Interviewer: The target is a DUF2188 domain-containing protein, with this sequence: MRKKNQHVTPALGGGWQVKGAGNAKATKVTKTQAEAINIAKSIAKNQKSELFIHNEGGRIRERNSYGNDSYPPKG

The starting binder is a nanobody, numbered sequentially along its chain: EVQLQASGGGFVQPGGSLRLSCAASGATSNAYDMGWFRQAPGKEREFVSAILGGGGGPHYYADSVKGRFTISRDNSKNTVYLQMNSLRAEDTATYYCAWQRLDPRLEVSTYWGQGTQVTVSS

Co-folded model of the target and the binder:
Amino acid sequence: MRKKNQHVTPALGGGWQVKGAGNAKATKVTKTQAEAINIAKSIAKNQKSELFIHNEGGRIRERNSYGNDSYPPKG
Amino acid sequence: EVQLQASGGGFVQPGGSLRLSCAASGATSNAYDMGWFRQAPGKEREFVSAILGGGGGPHYYADSVKGRFTISRDNSKNTVYLQMNSLRAEDTATYYCAWQRLDPRLEVSTYWGQGTQVTVSS
């Protein structure tokens, strides 16, 4: 399983999406940001990667690392 | 810089059809989520349809257009389309395309085209 950093971003038309880095198609689209964060957090923890949470304007508002040696979480 | 050109609008009678196109320069379409929005005079811009994902991601439609409108893309031409069938007077609006991506600098960028007018009237 390849490590891919996870992004929670706004979706066109409303709602939120979970995407792996590299502009792959969305893993999941959700109504609320909280739902997307929960899904993306589970993926990032399993892969020991980073989670980037974006605001409605698309800018990163939060960064969390789940790598083995990254403690406490970045950002 | 990404520039989007929407076209294909016009005057059509109720029940008619139009096909809108939105072509990009400065971008490769397979990297973008793509969608259509519309705005009638005196109303807020509203969502019409989107493709989420660069390579065959899910297609979404507003309830008011489901079954009548079809979104599609042609990556070889950097173009997204909106096929509008069974048009009604309430579909009259300026239609805007939007392209959105997570760019390499980890920001979500949204680009809007100029509108193309669709008028459905007798």

Where do they meet?

Designer: On target strands bearing H7, T9, Q17, K19, F52 and H54, and on neighbouring loops. The binder's D33, F37, L52 and Q100 surround the target's L12, while CDR3 lies across the strands. All structures and binding outcomes here come from computation, not from experiment. Each variant is compared with the template, the best design so far.

Interviewer: What does L106Y do in CDR3?

Designer: It is predicted to be strongly advantageous and becomes the template. Leucine rests against the target's H7, F52 and I60. Tyrosine keeps those contacts, reaches A21 and hydrogen-bonds to N5. A ring with a polar tip plausibly suits this partly aromatic, partly polar patch.

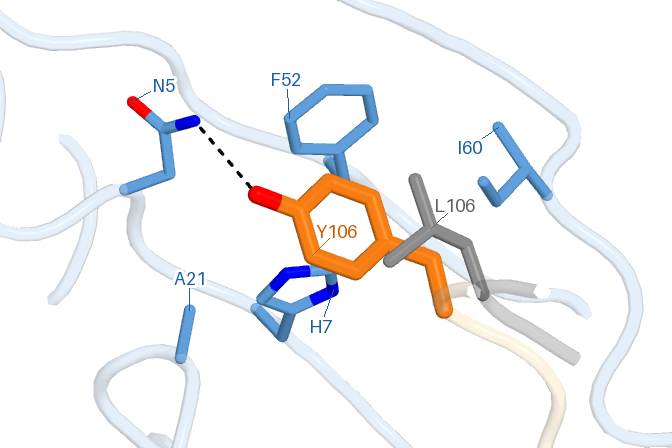
Binder mutation L106Y near target N5, H7, A21, F52 and I60, with the old side chain gray, the new one orange and target residues blue. These views use one predicted model apiece and draw its polar contacts as dashes; some don't hold up in repeat predictions, and the text doesn't count them.

Interviewer: And L52T+G56F+Y106G?

Designer: That is predicted to be severely damaging, with no reliable binding pose. Glycine removes the tyrosine's ring and hydrogen bond. In CDR2, threonine replaces a leucine touching the target's V29, and phenylalanine adds bulk near its K25. Losing the tyrosine is a likely cause, though it isn't isolated.

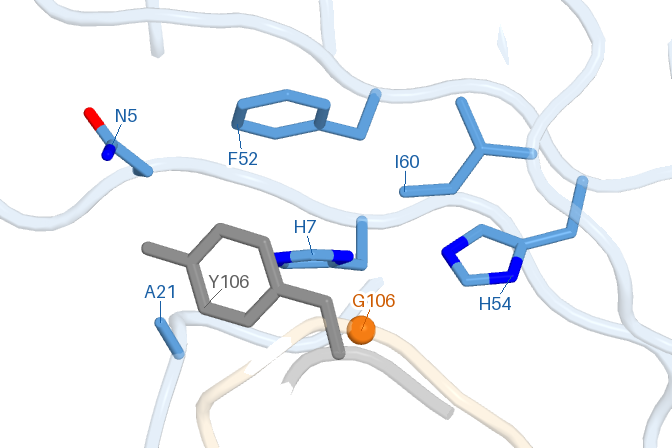
Y106G with target N5, H7, A21, F52, H54 and I60.

Interviewer: How about A31Y+A50V+G53A, in CDR1 and CDR2?

Designer: The set is predicted to be advantageous and is carried forward. Y31 settles against the target's A24 and V50 against its L12, where the alanines made only glancing contact. Position 53 stays marginal. Fuller packing may outweigh what is lost: binder D33's hydrogen bond to Q17 and salt bridge to K19, and binder L52's contact with V29. No single mutation can take the credit.

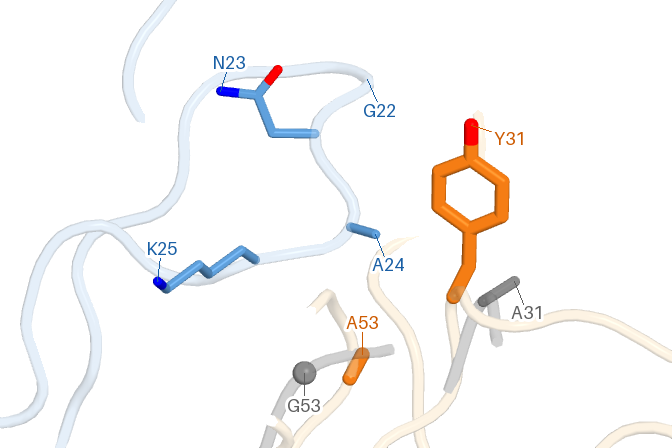
A31Y and G53A beside target G22, N23, A24 and K25.

Interviewer: What happens with Q100R+S109L in CDR3?

Designer: This pair is predicted to be advantageous and joins the template. Like glutamine, R100 lies against the target's L12, but it also hydrogen-bonds to the backbone of P10 and A11. Position 109 has no lasting contact before or after. Binder D33 regains target Q17, while binder L102 and V108 pick up T9 and H54, respectively. Arginine's reach toward backbone carbonyls is an attractive explanation, but it is not tested alone.

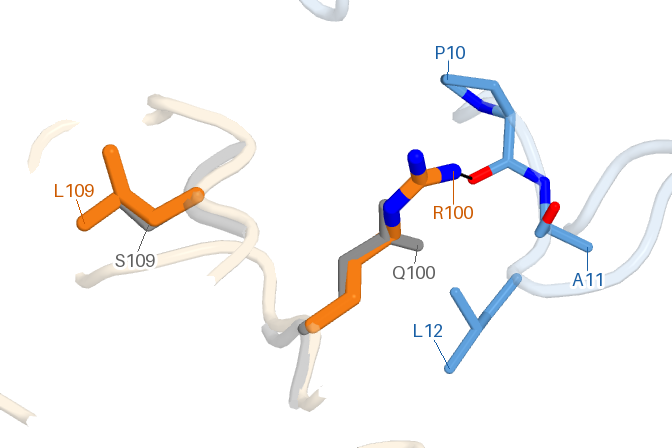
Q100R and S109L with target P10, A11 and L12.

Interviewer: What about N30I+M34Q+V108M?

Designer: They are predicted to be tolerated, with little net change, so the template stays. In CDR1, I30 makes firmer contact with the target's A24, and position 34 still only grazes L12. In CDR3, methionine keeps target T9 and G58 but loses H54. Binder D33 gains a hydrogen bond to the L12 backbone, and binder L52 recovers V29. The extra contacts bring no clear benefit.

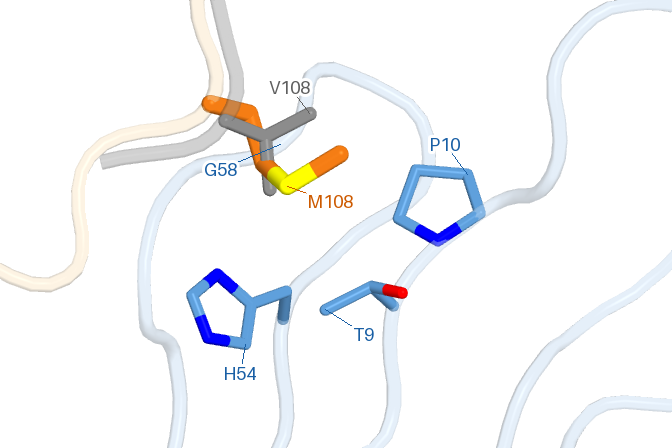
V108M among target T9, P10, H54 and G58.

Interviewer: How does P58D fare in CDR2?

Designer: It is predicted to be highly damaging, leaving no trustworthy pose. The proline only brushes the target's K25, so its contacts don't explain this. Aspartate might seem a good partner for lysine, but proline's rigid backbone may be needed to shape this glycine-rich loop.

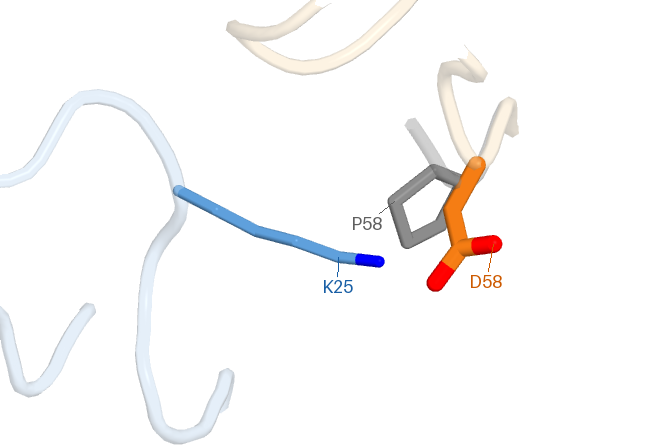
P58D near target K25, overlaid on the template's pose.

Interviewer: And G35F, at the end of CDR1?

Designer: Again the variant is predicted to be severely damaging, and the complex cannot be placed with confidence. Glycine sits just within reach of the target's L12. I infer that its lack of a side chain leaves room for that leucine, room a phenyl ring would occupy.

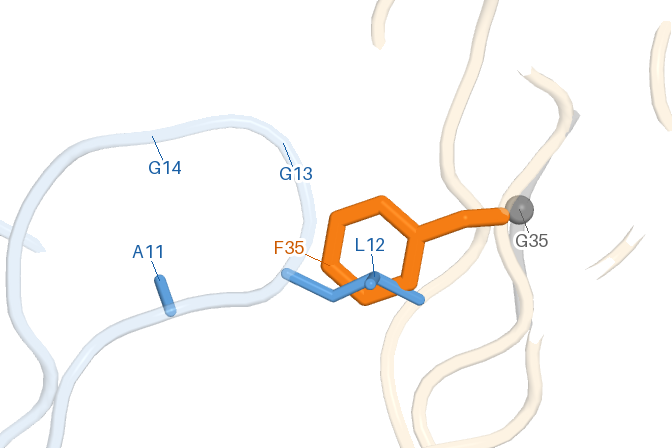
G35F with target A11, L12, G13 and G14, overlaid on the template's pose.

Interviewer: What does L102N do in CDR3?

Designer: It is predicted to be strongly damaging. Leucine lies against the target's H7 and T9. Asparagine hydrogen-bonds to T9 and contacts K19, including through a backbone hydrogen bond, but the pose shifts. Despite some new contacts elsewhere, binder Y106 loses target N5, H7 and A21. The leucine's nonpolar packing seems to hold CDR3 in position better than the new polar bonds do.

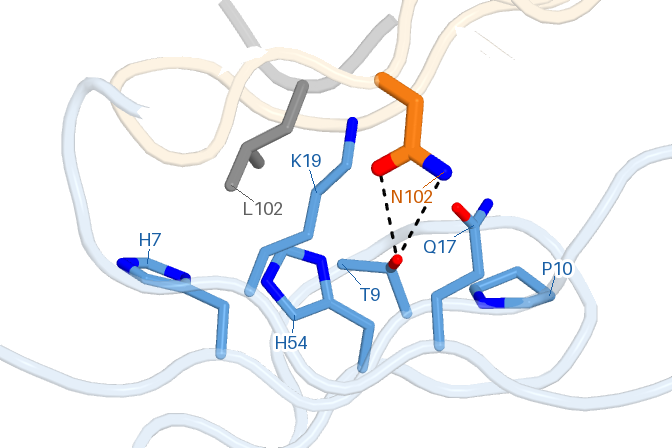
L102N with target H7, T9, P10, Q17, K19 and H54.

Interviewer: What about G35E?

Designer: Glutamate is predicted to be very damaging too, with no dependable pose. It would put a charge beside the target's L12, where glycine makes only slight contact. Since aromatic and acidic replacements both fare badly, lack of space is the simplest shared explanation.

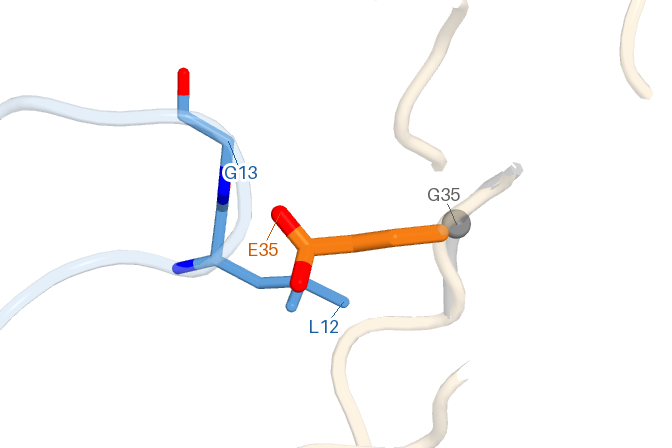
G35E beside target L12 and G13, overlaid on the template's pose.

Interviewer: And V50I in CDR2?

Designer: Small as it is, this mutation is predicted to be severely damaging, and no convincing pose remains. Valine already fits against the target's L12. Isoleucine has similar chemistry and one more carbon, which suggests a tight size limit.

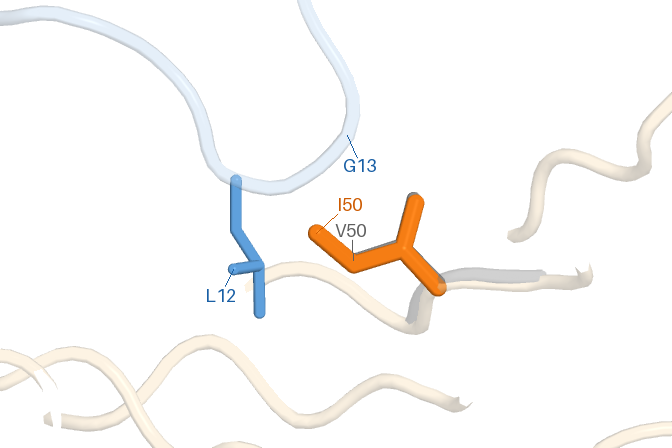
V50I beside target L12 and G13, overlaid on the template's pose.

Interviewer: How does M34L+G35E+G55S turn out?

Designer: The combination is predicted to be heavily damaging, without a credible pose. In the template, M34 and G35 skim the target's L12, and G55 in CDR2 makes a backbone hydrogen bond to its K25. G35E has this effect alone, so we learn little about the other mutations.

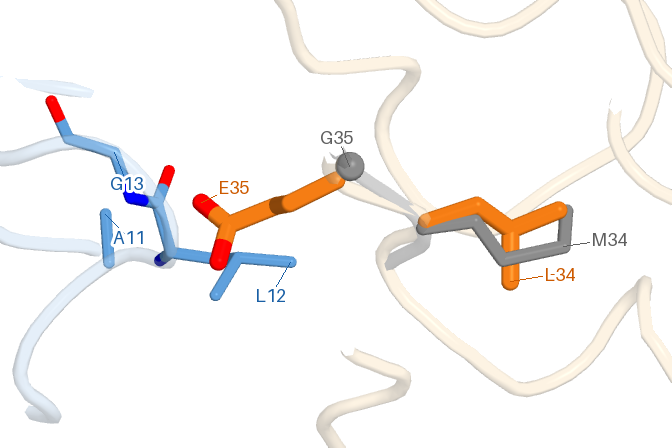
G35E and M34L with target A11, L12 and G13, overlaid on the template's pose.

Interviewer: What about G55S+V108M?

Designer: This pair is predicted to be tolerated, roughly level with the template, which is retained. Serine loses the backbone bond to the target's K25, but binder G56 takes it over. M108 trades target H54 for P10. Binder R100 loses its bond to P10 and L102 its contact with T9, while D33 and L52 gain contacts with the target's L12 backbone and V29. The exchanges appear to balance.

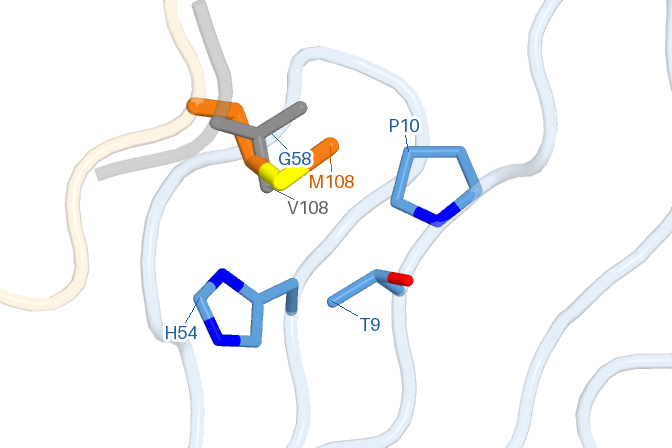
V108M with target T9, P10, H54 and G58.

Interviewer: And N30F+R100V+L102T?

Designer: Together they are predicted to be severely damaging, and the pose becomes uncertain. Valine cannot make arginine's hydrogen bonds to the target's P10 and A11, and threonine offers less nonpolar surface than leucine to H7 and T9. Phenylalanine also adds bulk near target A24. The CDR3 losses are plausible causes, but the effects cannot be separated.

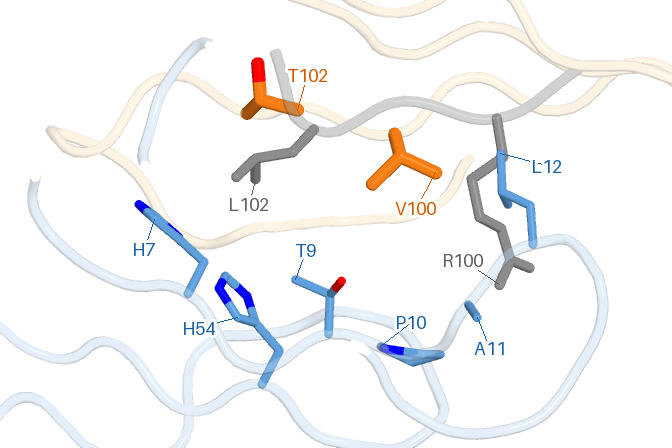
L102T and R100V with target H7, T9, P10, A11, L12 and H54.

Interviewer: What does M34Q+V108M give?

Designer: It is predicted to be tolerated, with essentially no change, and is not adopted. Position 34 remains peripheral to the target's L12, and M108 keeps T9 and G58 without H54. Binder L52 gains target V29 as binder L102 loses T9. Methionine at 108 has now appeared in several neutral variants, so this position seems to have some latitude.

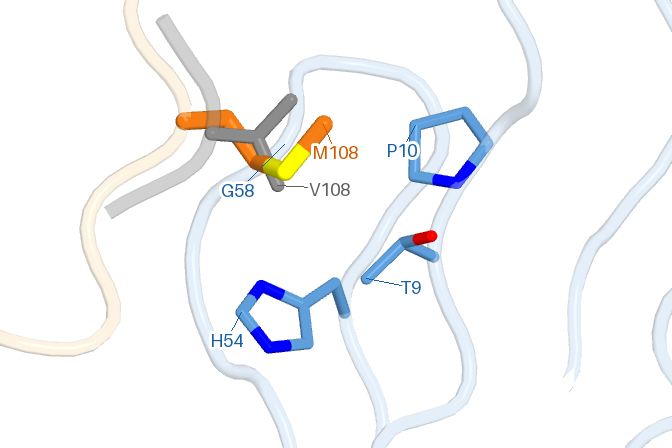
V108M next to target T9, P10, H54 and G58.

Interviewer: How about P58L+Y106F?

Designer: That variant is predicted to be highly damaging, with no well-defined pose. Phenylalanine retains the ring that meets the target's H7, A21 and F52, but lacks the hydroxyl for N5. Leucine replaces the proline near target K25. Because an earlier replacement of that proline is damaging by itself, we cannot pin this on the hydroxyl.

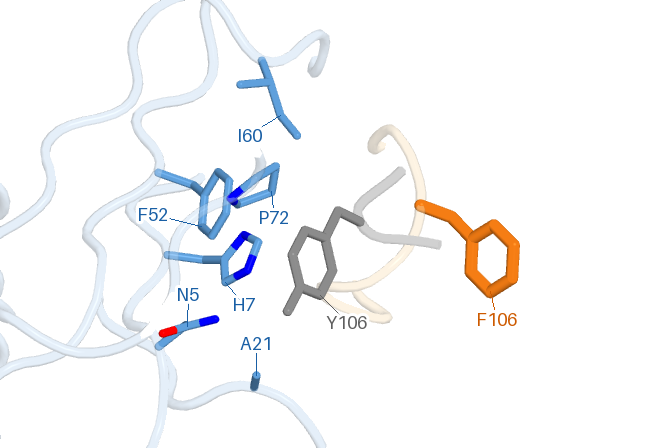
Y106F with target N5, H7, A21, F52, I60 and P72.

Interviewer: And D33Y+A53D+P58E?

Designer: These are predicted to be severely damaging, yielding no reliable complex. Tyrosine replaces a compact aspartate that touches the target's L12 and hydrogen-bonds to Q17. A53 and P58 make only faint contacts, near target K19 and K25, and acids there do not rescue the variant. Crowding at L12 or loss of the proline could be responsible.

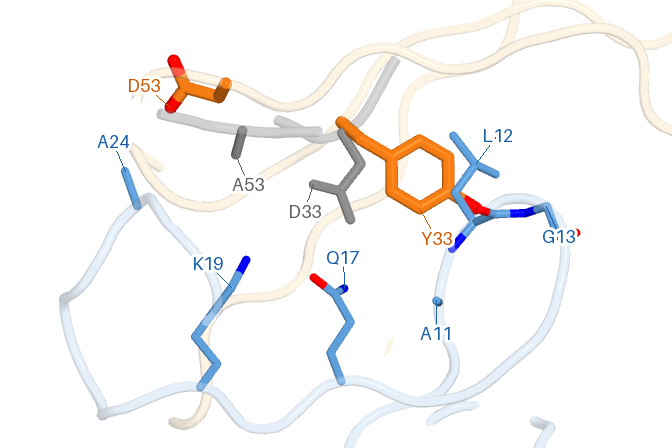
D33Y and A53D with target A11, L12, G13, Q17, K19 and A24, overlaid on the template's pose.

Interviewer: What about G54P+R100K+Y106K?

Designer: The set is predicted to be strongly damaging, and no pose is well supported. Proline restricts CDR2 near the target's A24 and K25. Lysine at 100 keeps the charge but lacks arginine's broad hydrogen-bonding group for the target backbone, and at 106 it removes the ring from target H7 and F52. Any of these could matter.

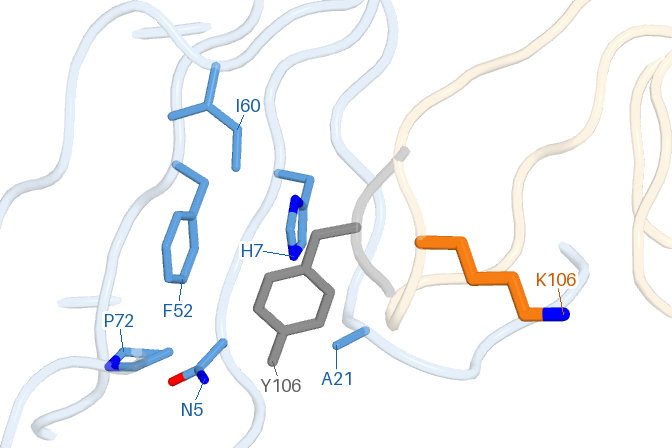
Y106K with target N5, H7, A21, F52, I60 and P72, overlaid on the template's pose.

Interviewer: Which design comes out best overall?

Designer: The one carrying A31Y+A50V+G53A+Q100R+Y106 and S109L, where Y106 comes from L106Y. It is predicted to be greatly advantageous relative to the start, with a confidently modelled interface. Its sequence is: EVQLQASGGGFVQPGGSLRLSCAASGATSNYYDMGWFRQAPGKEREFVSVILAGGGGPHYYADSVKGRFTISRDNSKNTVYLQMNSLRAEDTATYYCAWRRLDPRYEVLTYWGQGTQVTVSS

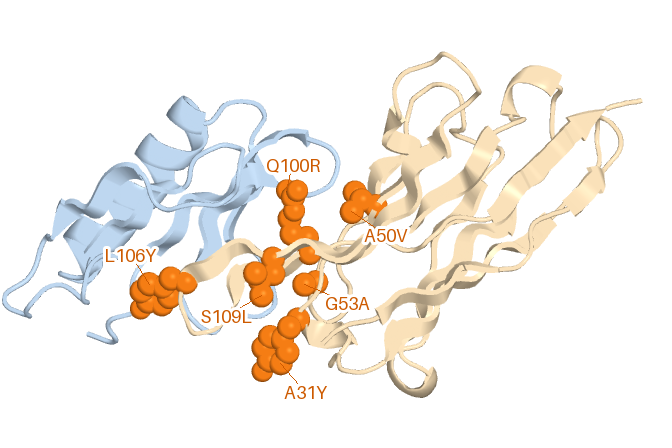
The final complex, with the target pale blue, the binder pale orange and side chains that differ from the start as orange spheres.

Interviewer: So what does this target want from a binder?

Designer: The predictions favor a snug pocket for the target's L12, lined by binder D33, F37, V50, A98 and R100, with F37 and F47 against target G13. They favor glycine at binder position 35 and valine over isoleucine at 50. At the rim, D33 hydrogen-bonds to target Q17 and R100 to the backbone of P10 and A11.

Across the strands, the best-supported gain is tyrosine at binder 106, combining ring contacts to target H7 and F52 with a hydrogen bond to N5. Position 102 favors nonpolar leucine against target H7 and T9, while 108 accepts valine or methionine. Binder Y31 covers target A24, though its benefit, like that of R100, is seen only in combination.

The predictions argue against crowding the L12 pocket, trading L102's packing for polar bonds, or replacing binder P58. A residue with hardly any target contact is not necessarily free to change.